# Editing an antibody Fv against a ParE-like toxin domain-containing protein

The target, a ParE-like toxin domain-containing protein: MESRTTHSFRSAFAALPQEIQIRAQRAYHLFREDPGHPSLRFKKVAGLEKLYSVRIGLGYRALGVLEGSTIIWFWIGSHADYDRLI

The starting Fv, numbered sequentially along each chain: VH: EVQLVESGGGLVQPGGSLRLSCAASGFDFSDSNFNWVRQAPGKGLEWVSYINSGGTSTYYADSVKGRFTISRDNAKNSLYLQMNSLRAEDTAVYYCARMGGLVIRLFSKKVRDYWGQGTLVTVSS VL: DIVMTQSPLSLPVTPGEPASISCRSSQSLLDFLGENELDWYLQKPGQSPQLLIYLESRRASGVPDRFSGSGSGTDFTLKISRVEAEDVGVYYCMQGLRNYTFGQGTRLEIK

All structures and effects on binding described here were predicted computationally, not measured.

## Heavy-chain S57K

Predicted affinity after S57K stood level with that of the starting design. Ser57, in CDR-H2, had no consistent contact with the target, and lysine only grazed target Ala80. The longer, charged side chain apparently found little to do, and serine stayed.

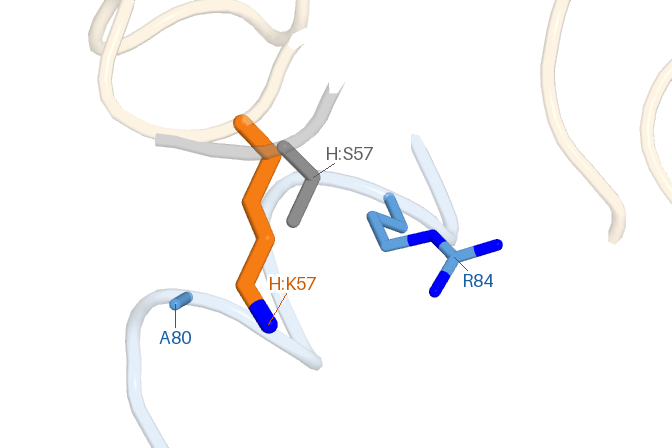
Heavy-chain S57K near target Ala80 and Arg84, with the old side chain in gray, the new one in orange and target residues in blue. Only one of the repeated predictions is pictured each time, with dashes for its possible hydrogen bonds; the text goes by what most predictions agree on, which may be fewer bonds.

## Heavy-chain G100P

With G100P, modelled recognition of the target deteriorated. Glycine and proline both just brushed target Ile86, so the contacts did not explain the loss. Proline restricts the backbone and may have strained this part of CDR-H3. Glycine was kept.

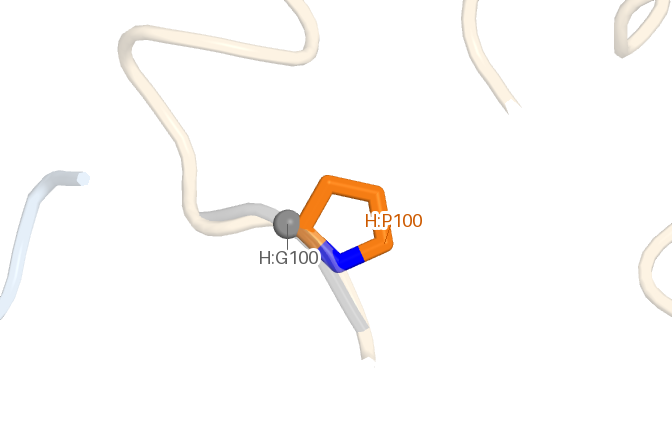
Heavy-chain G100P, with no target residue close enough to be drawn.

## Light-chain F32Y

The F32Y mutant was expected to bind less avidly than the working design, and was dropped. Phe32, in CDR-L1, had rested against target Trp75, whereas tyrosine could not be placed reliably. Its added hydroxyl might suit a nonpolar contact poorly, though the uncertain structure left that unconfirmed.

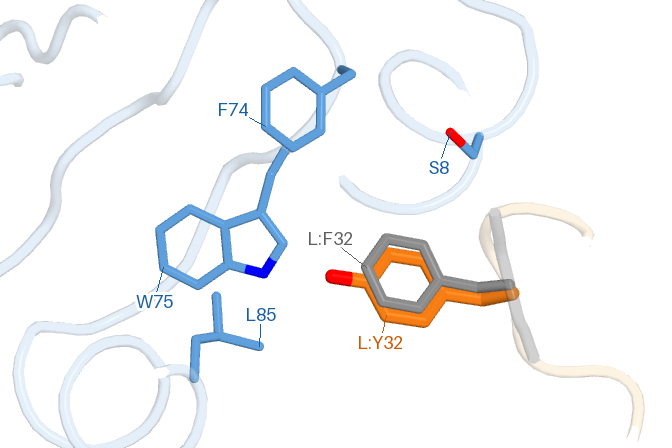
Light-chain F32Y with target Ser8, Phe74, Trp75 and Leu85.

## Heavy-chain S108T

Against the target, the S108T variant performed worse in prediction and was set aside. Ser108, in CDR-H3, had skimmed target Gly47 and Leu48; threonine skimmed only Leu48. Heavy-chain Val103 gained contact with target Leu51, but heavy-chain Phe107 lost its backbone hydrogen bond to target Glu49, and heavy-chain Lys109 lost contact with that same glutamate. The branched side chain probably shifted the loop.

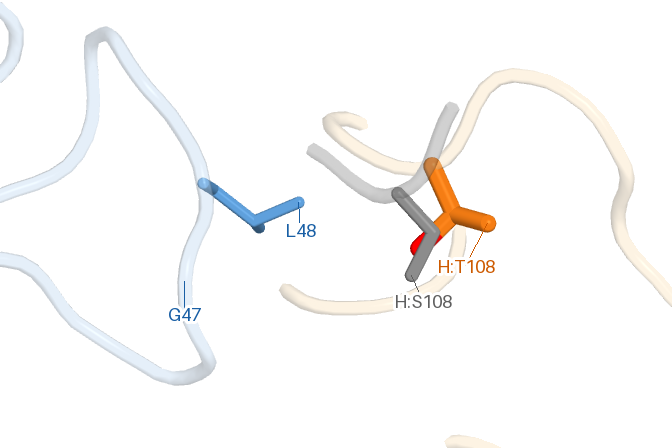
Heavy-chain S108T beside target Gly47 and Leu48.

## Heavy-chain S108Y

Computed affinity after S108Y fell far below that of the working design. Serine's light contacts with target Gly47 and Leu48 gave way to a tyrosine with no dependable position. Together with the threonine result, this suggested little tolerance for bulk here, and serine remained.

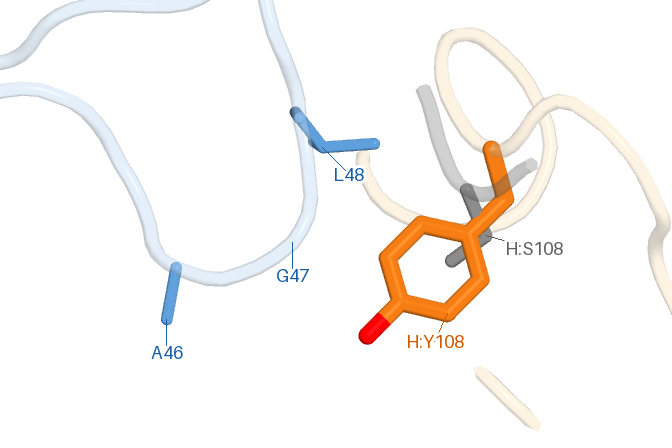
Heavy-chain S108Y near target Ala46, Gly47 and Leu48.

## Heavy-chain I104R

I104R improved predicted recognition, and this candidate became the working design. Ile104, in CDR-H3, had lain against target Leu48 and Ile86. Arginine gave up Leu48 but kept Ile86, hydrogen-bonded to its backbone, and formed a backbone-to-backbone bond with target Leu85. Its long stem and polar tip can serve both kinds of contact.

Heavy-chain Val103 also reached target Leu51, Leu63 and Phe74, while heavy-chain Phe107 left Leu48. The benefit may therefore have come partly from the loop settling differently.

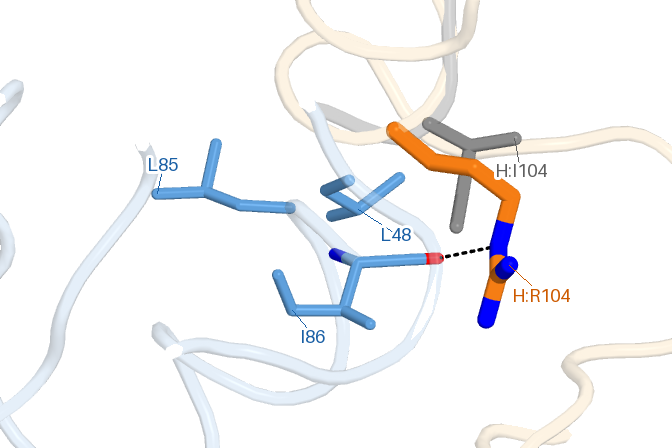
Heavy-chain I104R with target Leu48, Leu85 and Ile86.

## Heavy-chain G101S

The G101S mutant was predicted to bind far less avidly than the working design, and was rejected. Gly101, in CDR-H3, had bonded backbone to backbone with target Ile86. Serine hydrogen-bonded to the backbones of Leu85 and Ile86 and leaned on Leu85, while heavy-chain Arg104 and Phe107 gained contact with target Leu48.

However, heavy-chain Asn33 and Asn52 lost their hydrogen bonds to target Asp83, and heavy-chain Leu102 lost its backbone bond to Leu85. Even a small side chain seemed to disrupt the surrounding network.

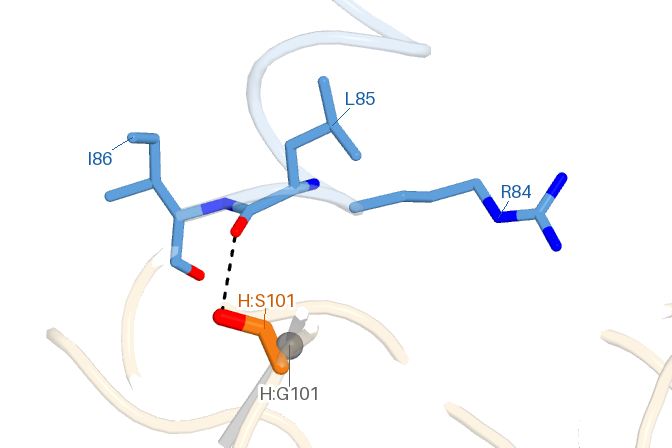
Heavy-chain G101S with target Arg84, Leu85 and Ile86.

## Heavy-chain S108H

The S108H variant performed worse than the working design in the modelling, so it was discarded. Histidine pressed against target Leu48, which serine had only grazed, but the extra contact did not explain the decline. Like threonine and tyrosine, histidine may have been too large for the loop's preferred shape.

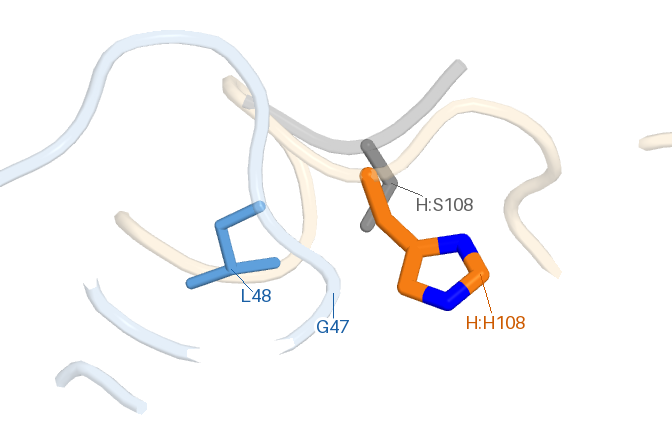
Heavy-chain S108H beside target Gly47 and Leu48.

## Heavy-chain K109D

Expected affinity after K109D stood below that of the working design. Lys109, in CDR-H3, had lain alongside target Glu49, whereas aspartate held no lasting contact. Replacing a long, positive side chain with a short, negative one plausibly turned attraction into repulsion. Lysine was retained.

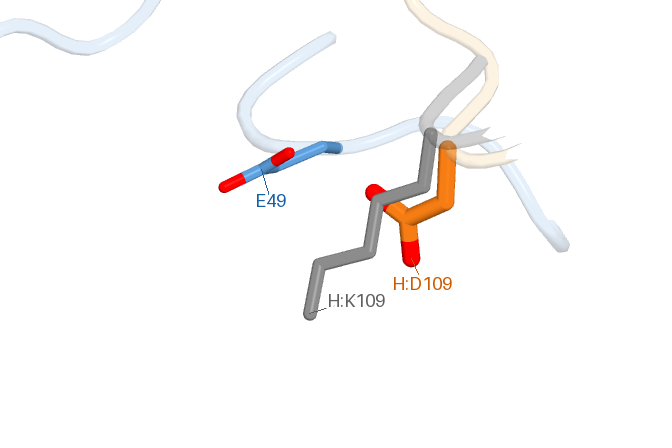
Heavy-chain K109D and target Glu49.

## Heavy-chain Y50W

With Y50W, predicted recognition continued essentially unaltered. Tyr50, in CDR-H2, had brushed target Arg84, and the broader tryptophan ring covered both Asp83 and Arg84. Heavy-chain Val103 meanwhile lost contact with target Phe74, perhaps offsetting that gain. The edit was not carried forward.

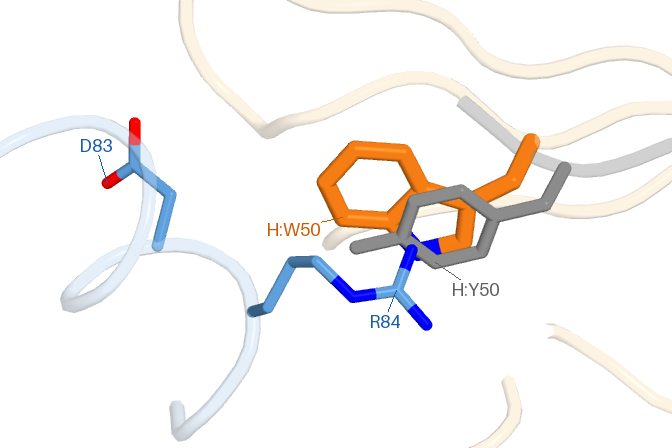
Heavy-chain Y50W with target Asp83 and Arg84.

## Heavy-chain N52S

The N52S mutant was expected to bind more avidly, and it replaced the working design. Asn52, in CDR-H2, had rested against target Asp83 and hydrogen-bonded to it; serine only skimmed Asp83 and Arg84. Heavy-chain Tyr50 now lay against Arg84, although heavy-chain Val103 lost target Phe74.

The contacts explained this only partly. The smaller residue may have let the target's last helix sit more comfortably against CDR-H2, outweighing the lost hydrogen bond.

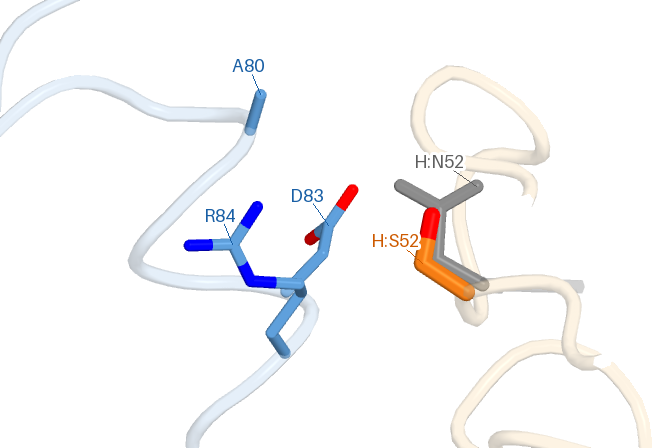
Heavy-chain N52S near target Ala80, Asp83 and Arg84.

## Heavy-chain G101S alongside Ser52

On this new background, the G101S variant performed worse than the working design in prediction. In place of glycine's backbone bond to target Ile86, serine bonded to the backbones of Leu85 and Ile86 and rested against Ile86. Heavy-chain Ser52 and Thr56 picked up contacts with target Asp83, and heavy-chain Arg104 bonded to the backbone of target Ala46.

Yet heavy-chain Asn33 and Leu102 again lost their bonds to the backbones of Asp83 and Leu85, respectively, and heavy-chain Val103 left target Leu51. The repeated losses suggested that this network depended on glycine, which stayed.

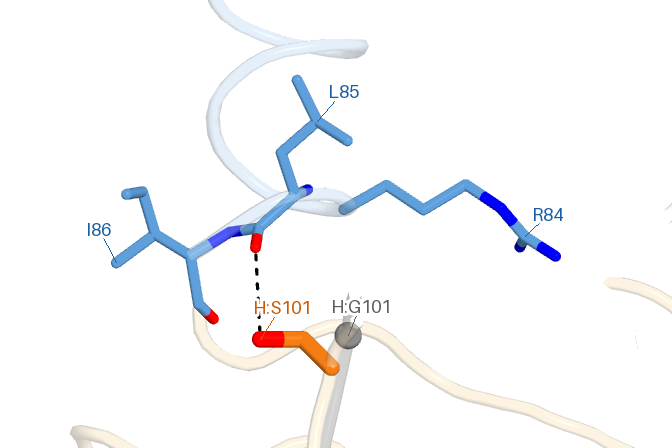
Heavy-chain G101S in the Ser52 background, with target Arg84, Leu85 and Ile86.

## Heavy-chain S57T

Modelled affinity after S57T was about level with that of the working design. Ser57 by now lay against target Arg84, while threonine made only glancing contact with Ala80 and Arg84. As with lysine, the change seemed to matter little, and serine was left in place.

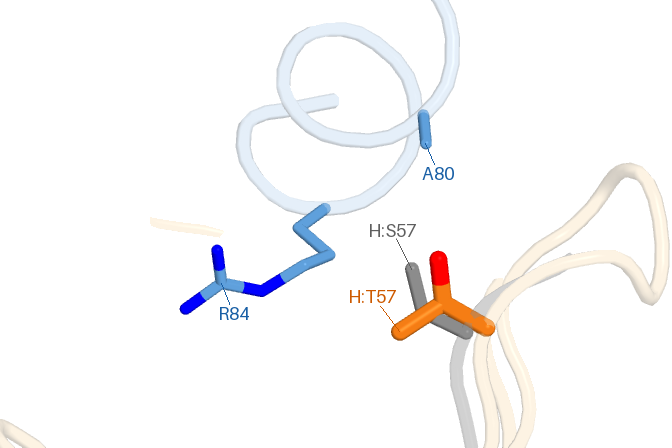
Heavy-chain S57T near target Ala80 and Arg84.

## Heavy-chain L102M

L102M weakened predicted recognition and was not kept. Both residues at this CDR-H3 position bonded backbone to backbone with target Leu85, but only leucine also nestled against it. Heavy-chain Val103 regained target Phe74, apparently without compensating. Leucine's branched shape probably fitted better than flexible methionine.

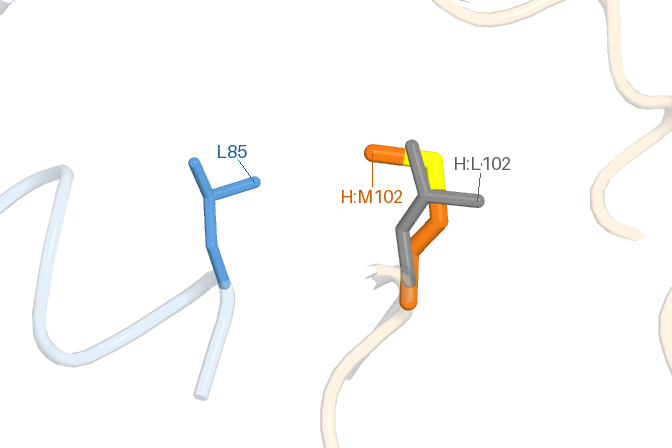
Heavy-chain L102M and target Leu85.

## Heavy-chain V103M

The V103M mutant was predicted to bind more avidly and became the working design. Val103, in CDR-H3, had sat among target Leu51, Leu63, Leu85 and Ile86, with a backbone bond to Leu85. Methionine preserved all this and also reached Phe74, which valine had contacted in only some candidates. The longer side chain likely filled this hydrophobic pocket more completely. Next door, heavy-chain Arg104 gained contact with target Leu48 but lost its backbone bond to Leu85.

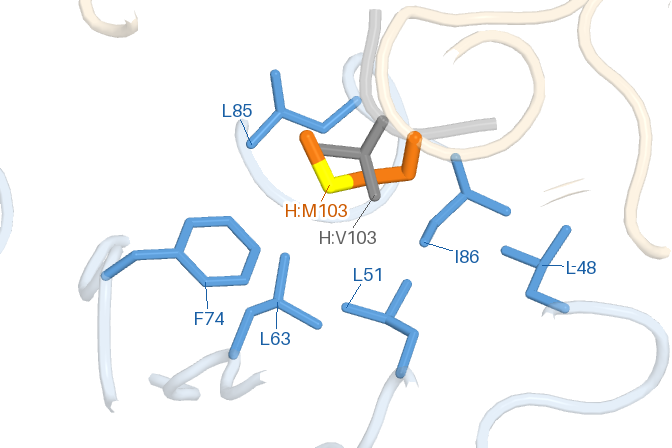
Heavy-chain V103M among target Leu48, Leu51, Leu63, Phe74, Leu85 and Ile86.

## Light-chain Y100P

The Y100P variant performed on par with the working design in the modelling. Neither tyrosine nor proline at this CDR-L3 position engaged the target consistently, which probably explained the indifference. Tyrosine stayed.

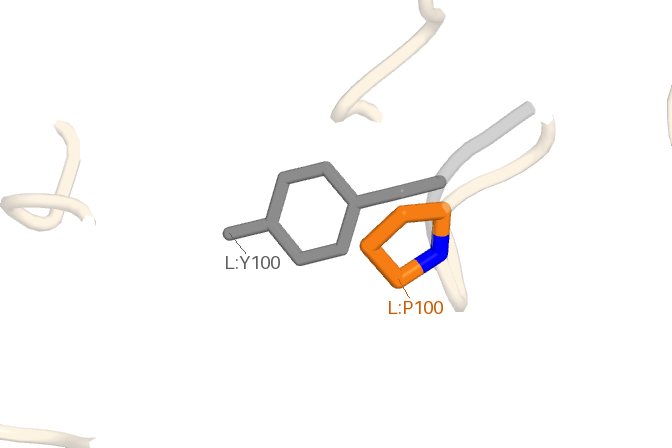
Light-chain Y100P, with no target residue near enough to be shown.

## Heavy-chain F107S

Predicted affinity after F107S stood far below that of the working design, and the edit was rejected. Phe107, in CDR-H3, had covered target Leu51, Val65 and Phe74 and bonded backbone to backbone with Glu49. Serine merely grazed Leu48.

Heavy-chain Tyr50 and Ser57 gained hydrogen bonds to target Asp83, but heavy-chain Asn33 and Ser57 lost contacts with target Arg84, and heavy-chain Gly101 lost its bond to target Ile86. Removing the ring apparently uncovered a hydrophobic patch and unsettled the wider interface.

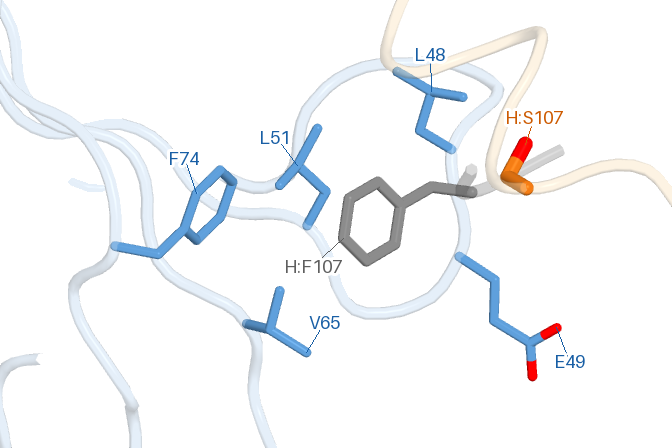
Heavy-chain F107S with target Leu48, Glu49, Leu51, Val65 and Phe74.

## The resulting design

The best design carried heavy-chain I104R, N52S and V103M. Its interface was modelled with confidence, and it was predicted to bind far better than the starting Fv.

Its sequences: VH: EVQLVESGGGLVQPGGSLRLSCAASGFDFSDSNFNWVRQAPGKGLEWVSYISSGGTSTYYADSVKGRFTISRDNAKNSLYLQMNSLRAEDTAVYYCARMGGLMRRLFSKKVRDYWGQGTLVTVSS VL: DIVMTQSPLSLPVTPGEPASISCRSSQSLLDFLGENELDWYLQKPGQSPQLLIYLESRRASGVPDRFSGSGSGTDFTLKISRVEAEDVGVYYCMQGLRNYTFGQGTRLEIK

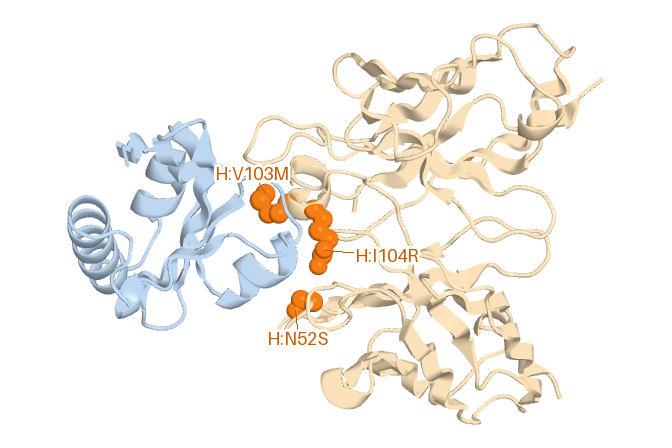
The whole final complex, with the target in pale blue, the binder in pale orange and the side chains that differ from the start as orange spheres.

## What this target wants from a binder

The predictions favored substantial nonpolar side chains over the target's hydrophobic strand residues. Heavy-chain Met103 reached Leu51, Leu63 and Phe74, and heavy-chain Phe107 covered Leu51, Val65 and Phe74. Against target Leu85, leucine was preferred to methionine at heavy-chain 102. Beside target Trp75, phenylalanine was preferred to tyrosine at light-chain 32.

They also favored a close fit to the backbone of the target's final residues, Asp83 to Ile86, held by hydrogen bonds from heavy-chain Asn33 and the backbone of heavy-chain 101 to 103. Arginine suited heavy-chain 104, beside target Leu48 and Ile86, and a small serine suited heavy-chain 52, beside Asp83. Target Glu49 was best met by the positive heavy-chain Lys109, which formed a salt bridge with it in the final model.

The changes to avoid, by these predictions, were all of the following in the heavy chain: proline at 100, serine in place of Gly101, loss of the ring at 107, residues larger than serine at 108 and a negative charge at 109. Heavy-chain 50 and 57 and light-chain 100 tolerated the edits tried. Added contacts alone were a poor guide, especially when they displaced existing bonds to the target's backbone.